The target is the large ribosomal subunit protein eL30 from Euryarchaeota: MVDVASLIRKAVETGEVILGSERTIKGLKNGKIKMVIVSNNCPNEVKEDIRHYCSISGAKFREFNGDNHRLGAACGKPFAVSVLGIVNPGESKILEEEVEMG

The starting antibody Fv, with its heavy (HC) and light (LC) chains each numbered sequentially: VH: QVQLVESGGGVVQPGRSLRLSCAASGFTFSDYAMHWVRQTTGKGLEWVAIIHKDEDLKYYADSVKGRLTISRDNSKNTLYLQMNSLRVEDTALYYCARESYDPTDDYRGFDIWGQGTMVTVSS VL: DIQMTQSPSTLSASVGDRVTITCRASQSVYNNLAWYQQKPGKAPNLLIYKASTLQSGVPSRFSGSGSGTEFTLTISSLQPDDFATYYCQQLEGISTFGQGTRVEIK

Co-folded model of the target and the binder:
Amino acid sequence: MVDVASLIRKAVETGEVILGSERTIKGLKNGKIKMVIVSNNCPNEVKEDIRHYCSISGAKFREFNGDNHRLGAACGKPFAVSVLGIVNPGESKILEEEVEMG
Amino acid sequence: QVQLVESGGGVVQPGRSLRLSCAASGFTFSDYAMHWVRQTTGKGLEWVAIIHKDEDLKYYADSVKGRLTISRDNSKNTLYLQMNSLRVEDTALYYCARESYDPTDDYRGFDIWGQGTMVTVSS
Amino acid sequence: DIQMTQSPSTLSASVGDRVTITCRASQSVYNNLAWYQQKPGKAPNLLIYKASTLQSGVPSRFSGSGSGTEFTLTISSLQPDDFATYYCQQLEGISTFGQGTRVEIK
């Protein structure tokens, strides 16, 4: 079983990760994002926008098994994160997960 | 209508304890992350702690770790701050605050505040 | 920790004046910045979040701008109800506030 939270933390600590839906969408439009992760309580409208931009840019899409506060905690933040974009995974193997196919 | 009311403040000697309460009304308390923020004329506003909807997910400012404990009782719509080993620098007006929620806007700040309860730590 | 520095500390203005308050972060906070208004004896009120988005119910004479390390709160035409202290807050890391800007009647 893969601990996605620890892979996210490693990406935040050693790589380049964008937090927030607006910043992530902007990064998707610029072709900088390799993977987007959304919280399980992210609204469907926002998820569908993200899926759309991921399909255009070729970025991977993944849903985190936890709400926006749990995703924020995975990032090491005391506040909620509904959407994040991985620009550079650094030392994290988050992009190497076999279940994430682009 | 939407309201937060703090209580439990007072004057105490260093090393003593106090428990602050924050009574919530007018909203579904269990849907919101809650914060404590304190204020002094010297330091201004200082964030103290957060407790998420999940009662065991908590974070603290470094200045209070190990001495202050945030907790909540969702059945009573009440937020708590247990304050142990109090120091003179803990003297402040203590607010509870509700984290603004909109899943499209993660970083929204605190949209509802109480009026504060005063804690004075002096010899 | 990310330090937030506000300027000016005190500002005297007349009703109808355009008022500008700045907030500078010691490192980038992107757009993760909120502005609060506080009147004596009252709790802070949220005015602006994400640097430029007005909180519901806040008059349109308030506006926020900036990103990264430098942010501005503007009151386009000061009203009697706007004499108060204003604080910025960053939410990029462990939250910190500016020291406040007190807006006084001239």
């Amino acid at each position: 079983m893969v601990d996605v939270a620890s892979l996210i933390r490693k990406a935040v600590e050693t790589g380049e990760v964008i937090l927030g839906s607006e910043r992530t969408i902007k990064g998707l439009k610029n072709g900088k994002i390799k993977m987007v992760i959304v919280s399980n309580n992210c609204p469907n409208e926002v998820k569908e926008d993200i899926r759309h931009y991921c399909s255009i840019s070729g970025a991977k899409f993944r849903e985190f098994n936890g709400d926006n506060h749990r995703l924020g905690a995975a990032c090491g933040k005391p506040f909620a994160v509904s959407v994040l974009g991985i620009v550079n995974p650094g030392e994290s193997k988050i992009l190497e997960e076999e279940v994430e196919m682009g | 209508q939407v309201q937060l009311v703090e209580s439990g403040g007072g004057v105490v000697q260093p090393g003593r304890s106090l428990r602050l309460s924050c009574a919530a009304s007018g909203f579904t308390f269990s849907d919101y992350a809650m914060h404590w923020v304190r204020q002094t004329t010297g330091k201004g506003l200082e964030w103290v702690a957060i407790i998420h909807k999940d009662e065991d997910l908590k974070y603290y400012a470094d200045s209070v770790k190990g001495r202050l404990t945030i907790s909540r009782d969702n059945s009573k719509n009440t937020l708590y701050l247990q304050m142990n080993s109090l120091r003179v620098e803990d003297t402040a007006l203590y607010y509870c605050a509700r984290e603004s929620y909109d899943p499209t806007d993660d970083y929204r700040g605190f949209d509802i505040w109480g009026q504060g309860t005063m804690v004075t730590v002096s010899s | 920790d990310i330090q937030m520095t506000q300027s000016p500390s005190t500002l005297s203005a007349s009703v109808g004046d355009r008022v500008t308050i700045t907030c500078r972060a010691s490192q980038s906070v992107y757009n993760n910045l909120a502005w609060y208004q506080q009147k004596p004896g009252k709790a802070p009120n949220l005015l602006i979040y994400k640097a430029s988005t007005l909180q519901s119910g806040v008059p349109s004479r308030f506006s926020g701008s900036g990103s990264g390390t430098e942010f501005t709160l503007t009151i386009s035409s000061l009203q009697p109800d706007d004499f108060a202290t204003y604080y910025c807050q960053q939410l990029e890391g462990i939250s910190t506030f500016g020291q406040g800007t007190r807006v006084e009647i001239k």

Every structure here is predicted, and every binding outcome is computed from those structures rather than measured.

What happens when HC Y59R, HC T104S and HC D106G are made together? HC Y59 rests on target A73 and P78, while HC T104 touches target V46 and hydrogen-bonds through its backbone to target S21. HC D106 lies against target A80, V81 and S82, hydrogen-bonding to the last. The round is predicted to impair binding, so the starting Fv remains the working design. The variant cannot be placed reliably on the target. Losing the aromatic ring or the aspartate's bonds could be responsible, but the effects cannot be separated.

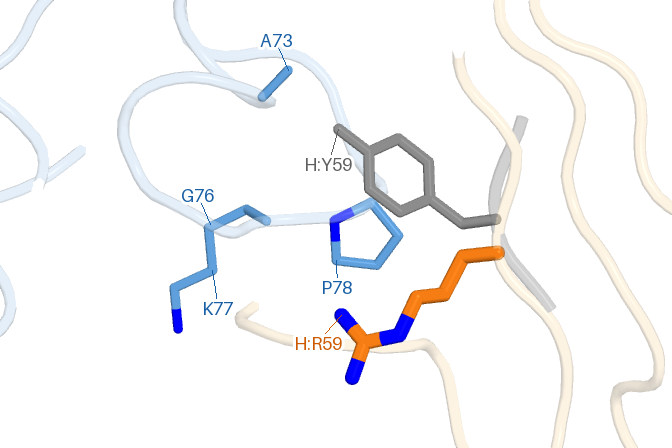
HC Y59R overlaid on the earlier design's pose near target A73, G76, K77 and P78, with the old side chain gray, the new one orange and target residues blue. Here and below, any dashes link polar atoms that lie close in one sampled model; the text goes by what most predictions agree on, which may be fewer bonds.

How does the design respond to HC L57Y with HC D105P? The leucine, in CDR-H2, contacts target R70 and A73, and the aspartate, in CDR-H3, sits near the like charge of target E22. This pair is predicted to impair binding severely and is dropped. No dependable pose emerges. Any relief of charge repulsion may be outweighed by the tyrosine's bulk or by proline's restriction of the loop backbone.

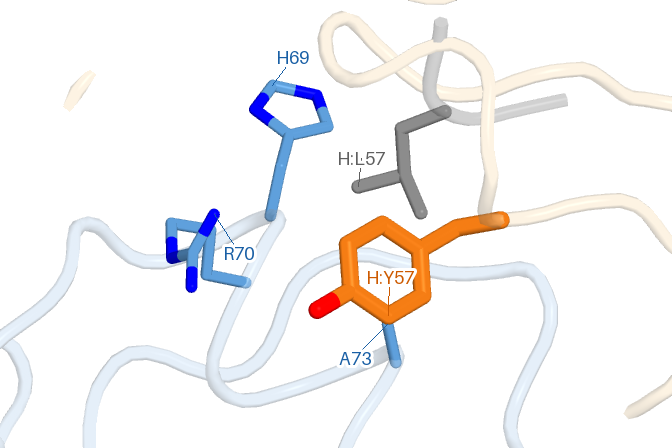
HC L57Y beside target H69, R70 and A73.

What comes of combining HC Y59F, LC L91Y and LC I94T? HC Y59 lies on target A73 and P78. In CDR-L3, LC L91 grazes target F79 and LC I94 has no consistent partner. The combination is predicted to improve binding and becomes the working design.

HC F59 now contacts target A73, K77 and P78, and LC T94 meets target P78 as HC I50 leaves it. LC Y91 makes no lasting contact. Elsewhere, hydrogen bonds appear from HC H52 to target D67 and from LC Y30 to target R23. A phenyl ring and threonine's methyl group may suit the nonpolar ring of target P78, though no single replacement can take the credit.

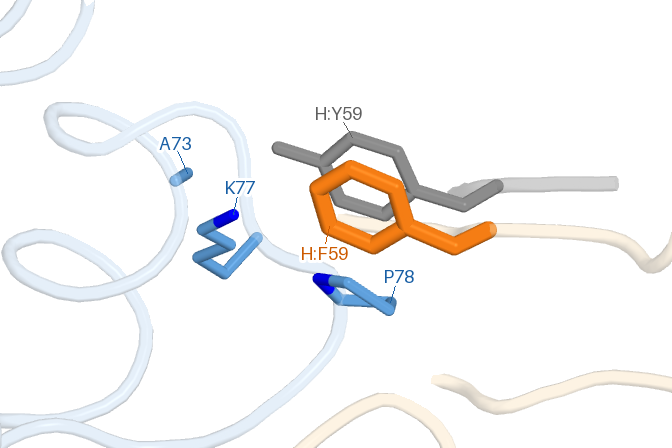
HC Y59F with target A73, K77 and P78.

Where do HC L57G, HC R108K and LC N31Y lead? In the working design, HC L57 nestles against target H69, R70 and A73, HC R108 leans on target F79, and LC N31 brushes target E22. Together they are predicted to impair binding greatly, and none is kept. The model finds no convincing placement. Glycine has no side chain to lay against the target helix, which is a plausible cost, although the other replacements may contribute.

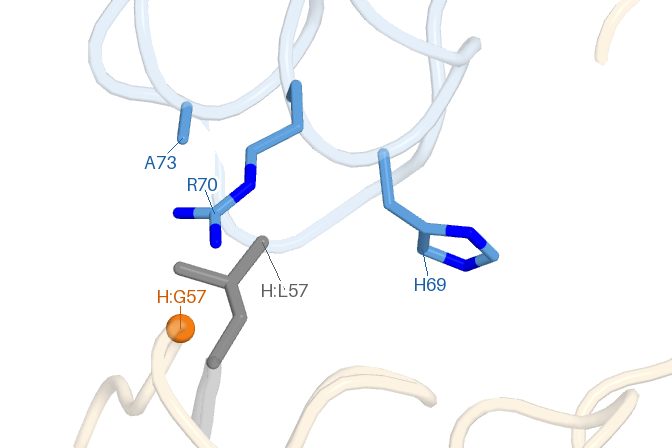
HC L57G next to target H69, R70 and A73.

What is the effect of HC K53R plus HC F59L? Both sit in CDR-H2, where the lysine only just reaches target D67 and the phenylalanine covers target A73, K77 and P78. Although charge and hydrophobic character are preserved, the round is predicted to impair binding sharply, and the working design stands. With the pose uncertain, one can only infer that leucine lacks the ring's broad face or that the larger arginine fits poorly.

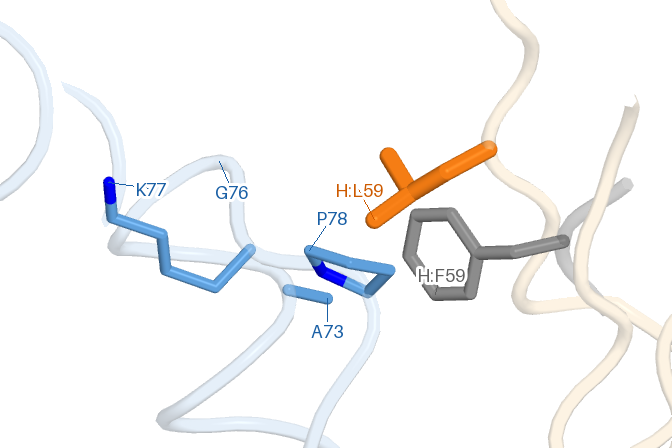
HC F59L among target A73, G76, K77 and P78.

How do HC Y101K and HC T104V fare in CDR-H3? HC Y101 fits against target N68, A80 and S82 and hydrogen-bonds to that serine's backbone and side chain. HC T104 skims target S21, E22 and V46. These replacements are predicted to impair binding heavily and are set aside. HC K101 holds no steady contact, while HC V104 rests on target V46. HC I50 regains target P78 and HC K53 forms a salt bridge with target D67, but these gains apparently cannot make up for the tyrosine's packing and bonds.

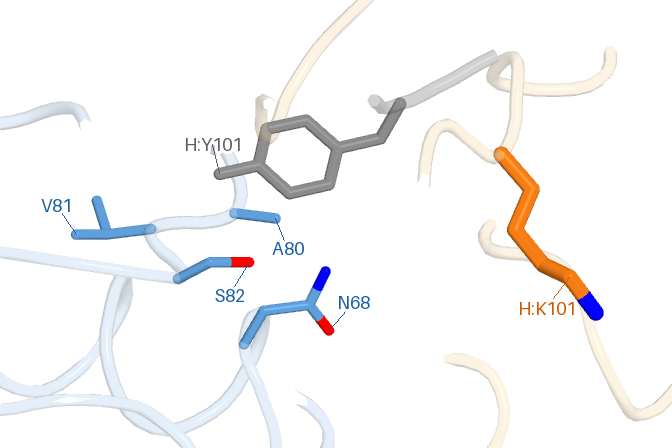
HC Y101K with target N68, A80, V81 and S82.

What if HC F59Y restores the original tyrosine alongside HC Y101I? HC F59 sits on target A73, K77 and P78, and HC Y101 on target N68, A80 and S82. The pair is predicted to impair binding, so neither is carried forward. HC Y59 keeps the packing and adds a hydrogen bond to the backbone of target K77, whereas HC I101 loses hold of the target. The likelier cause is therefore the isoleucine, which has neither tyrosine's reach nor its hydroxyl.

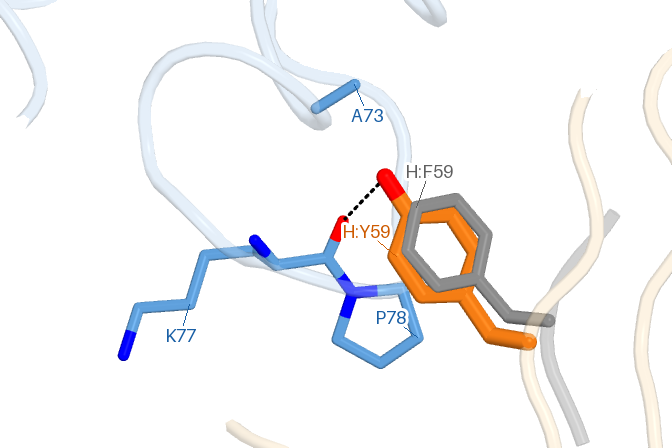
HC F59Y beside target A73, K77 and P78.

What follows from HC D56Y, HC P103Y and HC T104N? HC D56 forms a salt bridge with target R70. HC P103 touches target P43 and hydrogen-bonds through its backbone to target S21, and HC T104 lightly meets target S21, E22 and V46. The set is predicted to impair binding by a wide margin and is discarded. There is no trustworthy pose to inspect, but removing a charge pair and a loop-stiffening proline could each be costly.

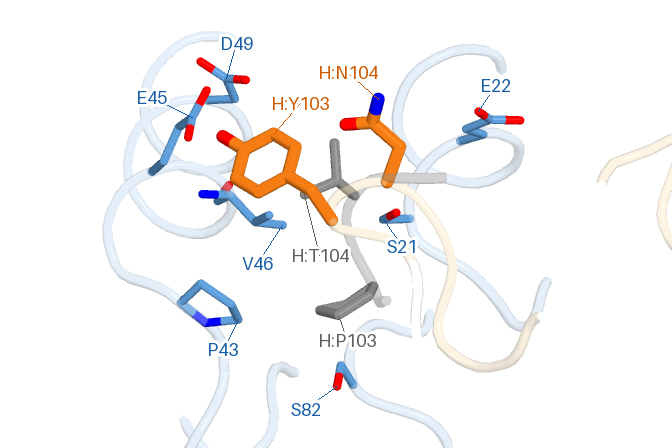
HC P103Y and HC T104N overlaid on the earlier design's pose, with target S21, E22, P43, E45, V46, D49 and S82.

How does HC A33V work out with LC E92K? The alanine, in CDR-H1, contacts target H69, and the glutamate, in CDR-L3, makes a salt bridge with target R23. The round is predicted to impair binding strongly, leaving the working design as it is. HC V33 still meets target H69, but LC K92 merely grazes target F79. LC T94 also loses target P78, while HC K53 gains a salt bridge with target D67. Reversing the charge opposite an arginine is the most evident explanation, though the valine may share the blame.

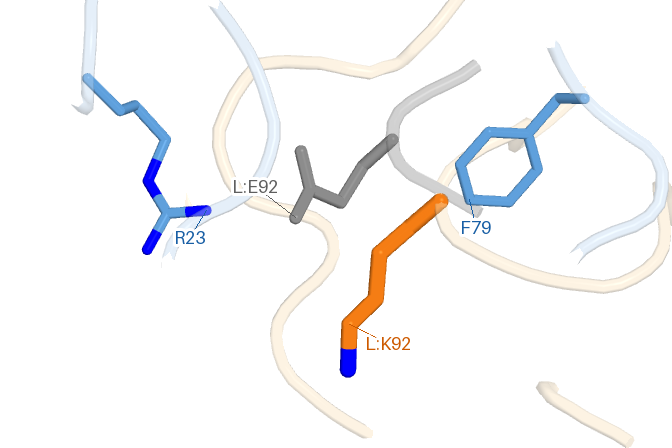
LC E92K with target R23 and F79.

What do the neighbouring replacements HC D54S and HC E55G do? In CDR-H2, HC D54 makes a salt bridge with target R70, while HC E55 has no regular contact. They are predicted to improve binding, and both join the working design. HC S54 hydrogen-bonds to target R70, HC G55 stays free of the target, and HC H52 gains packing against target D67. Since HC D56 still pairs with the arginine, the extra acids may be dispensable, and glycine may let the loop turn more easily. Neither replacement is tested alone.

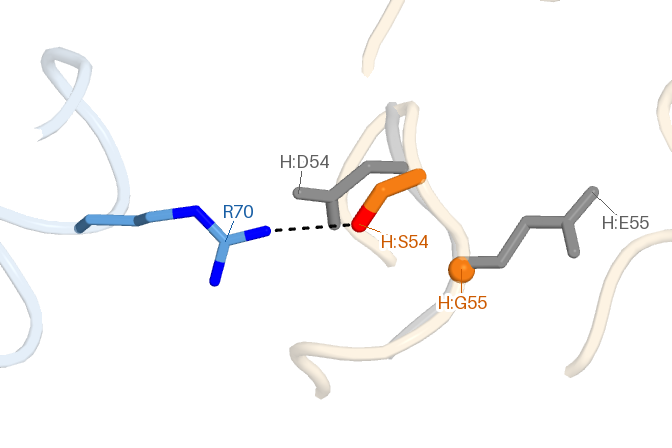
HC D54S and HC E55G near target R70.

What results from HC F59V together with HC D106L? HC F59 spans target A73, K77 and P78. HC D106, whose partners now differ from those at the start, lies against target G20 and S21, hydrogen-bonding to the serine's side chain and to the backbone of target S21 and E22. The pair is predicted to impair binding severely and is not retained. The variant's position is unresolved, but leucine's side chain cannot make those hydrogen bonds, and valine offers much less surface than a ring.

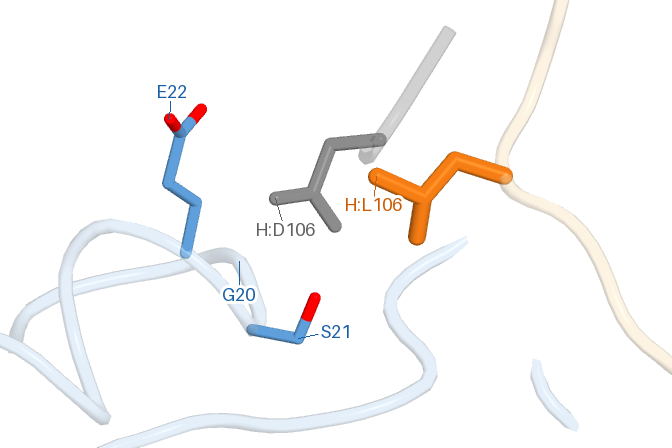
HC D106L overlaid on the earlier design's pose, beside target G20, S21 and E22.

How does the interface take HC Y101H, HC P103K and LC G93H? HC Y101 engages target N68, A80 and S82, HC P103 engages target S21 and P43, and LC G93 brushes target F79. This round is predicted to impair binding greatly, and the working design is unchanged. HC H101 finds no stable partner, HC K103 only skims target P43, and LC H93 makes glancing contact with target K77 and F79. LC T94 comes away from target P78. Histidine may be too short to stand in for tyrosine, and losing proline may loosen the loop.

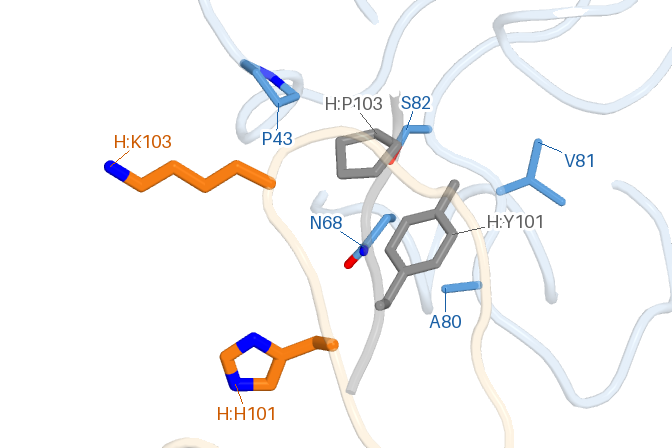
HC Y101H and HC P103K with target P43, N68, A80, V81 and S82.

What changes with HC H52E and HC T104R? The histidine lies against target D67 and H69 and hydrogen-bonds to the former, while the threonine is in faint contact with target S21 and V46. The replacements are predicted to impair binding and are left behind. Both make salt bridges, HC E52 with target R70 and HC R104 with target E45, and they rest on target H69 and V46 respectively. However, HC E52 brings a negative charge close to target D67. Trading a hydrogen bond for that repulsion may outweigh the new pairs.

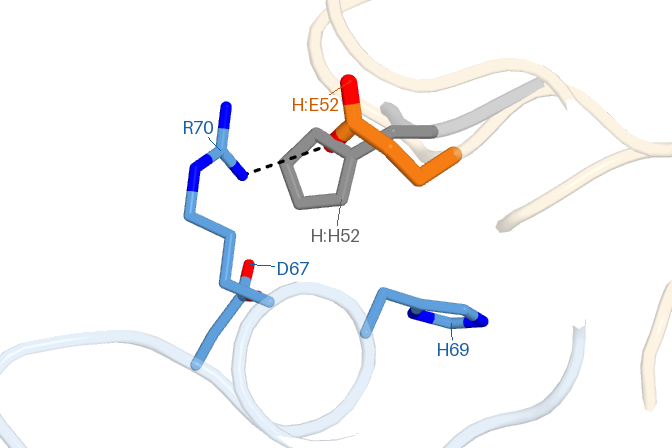
HC H52E beside target D67, H69 and R70.

And what of HC H52W with LC N31T? HC H52 again starts against target D67 and H69, and LC N31, in CDR-L1, just reaches target E22. These are predicted to impair binding sharply, so the working design stays. No reliable complex is obtained. Tryptophan may be too large for the histidine's place, which, taken with the glutamate result, suggests a site sensitive to both size and charge. A contribution from LC T31 cannot be excluded.

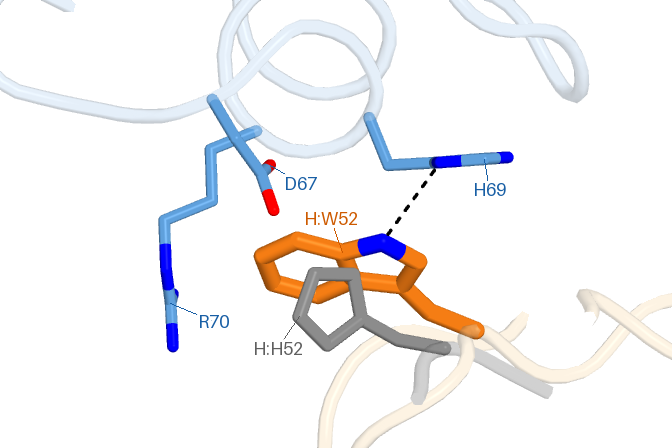
HC H52W with target D67, H69 and R70.

How do HC D105Y, HC D106T and LC G93T turn out? HC D105 grazes target E22, HC D106 hydrogen-bonds to target S21 and E22, and LC G93 lightly touches target F79. The combination is predicted to impair binding heavily and is not adopted. The pose is too uncertain to show why. Aspartate is well suited to accepting backbone hydrogen bonds at the start of a helix, and neutral, branched threonine may do this poorly.

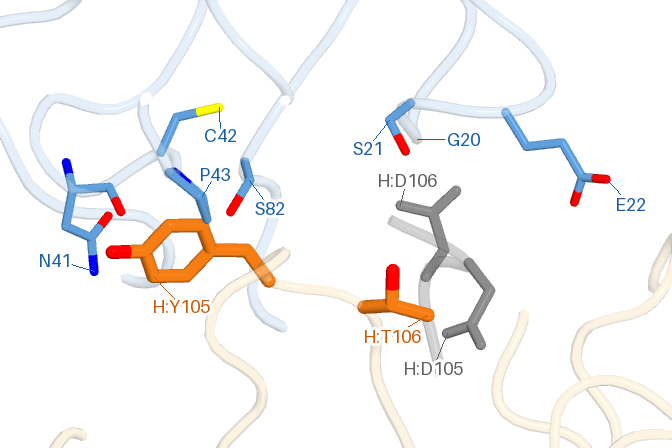
HC D105Y and HC D106T overlaid on the earlier design's pose, with target G20, S21, E22, N41, C42, P43 and S82.

The best design overall carries HC D54S, HC E55G, HC Y59F, LC L91Y and LC I94T: VH: QVQLVESGGGVVQPGRSLRLSCAASGFTFSDYAMHWVRQTTGKGLEWVAIIHKSGDLKFYADSVKGRLTISRDNSKNTLYLQMNSLRVEDTALYYCARESYDPTDDYRGFDIWGQGTMVTVSS VL: DIQMTQSPSTLSASVGDRVTITCRASQSVYNNLAWYQQKPGKAPNLLIYKASTLQSGVPSRFSGSGSGTEFTLTISSLQPDDFATYYCQQYEGTSTFGQGTRVEIK

Together these replacements are predicted to improve binding greatly over the start, with moderate confidence in the modelled interface.

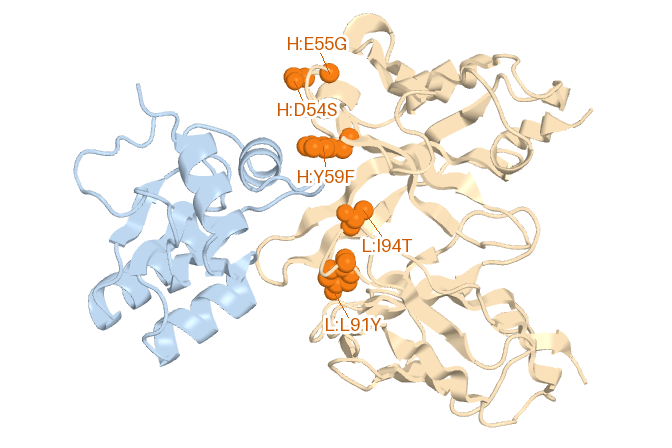
The final complex, with the target pale blue, the binder pale orange and the side chains that differ from the start as orange spheres.

For this target, the predictions favor aromatic side chains against the loop running from K77 to S82. HC F59 covers target A73, K77 and P78, and HC Y101 supplies a ring and a hydroxyl to target N68, A80 and S82. LC T94 and HC R108 add packing on target P78 and F79 respectively. Along the adjacent helix, they favor a compact hydrogen-bonding ring at HC 52 for target D67 and H69, an aliphatic side chain at HC 57, and an acid at HC 56 with a small polar partner at HC 54 for target R70. Around target S21 to R23, they favor proline at HC 103, aspartate at HC 106, tyrosine at LC 30 and an acid at LC 92.

The predictions disfavor non-aromatic residues at HC 59, replacing HC Y101 or HC D106, glycine or tyrosine at HC 57, an acid or a bulky ring at HC 52, and a positive charge facing target R23. Because every round changes several residues, each preference is an inference. Overall, the predictions favor keeping these central contacts and making modest changes around them, since even new salt bridges do not rescue designs that give one up.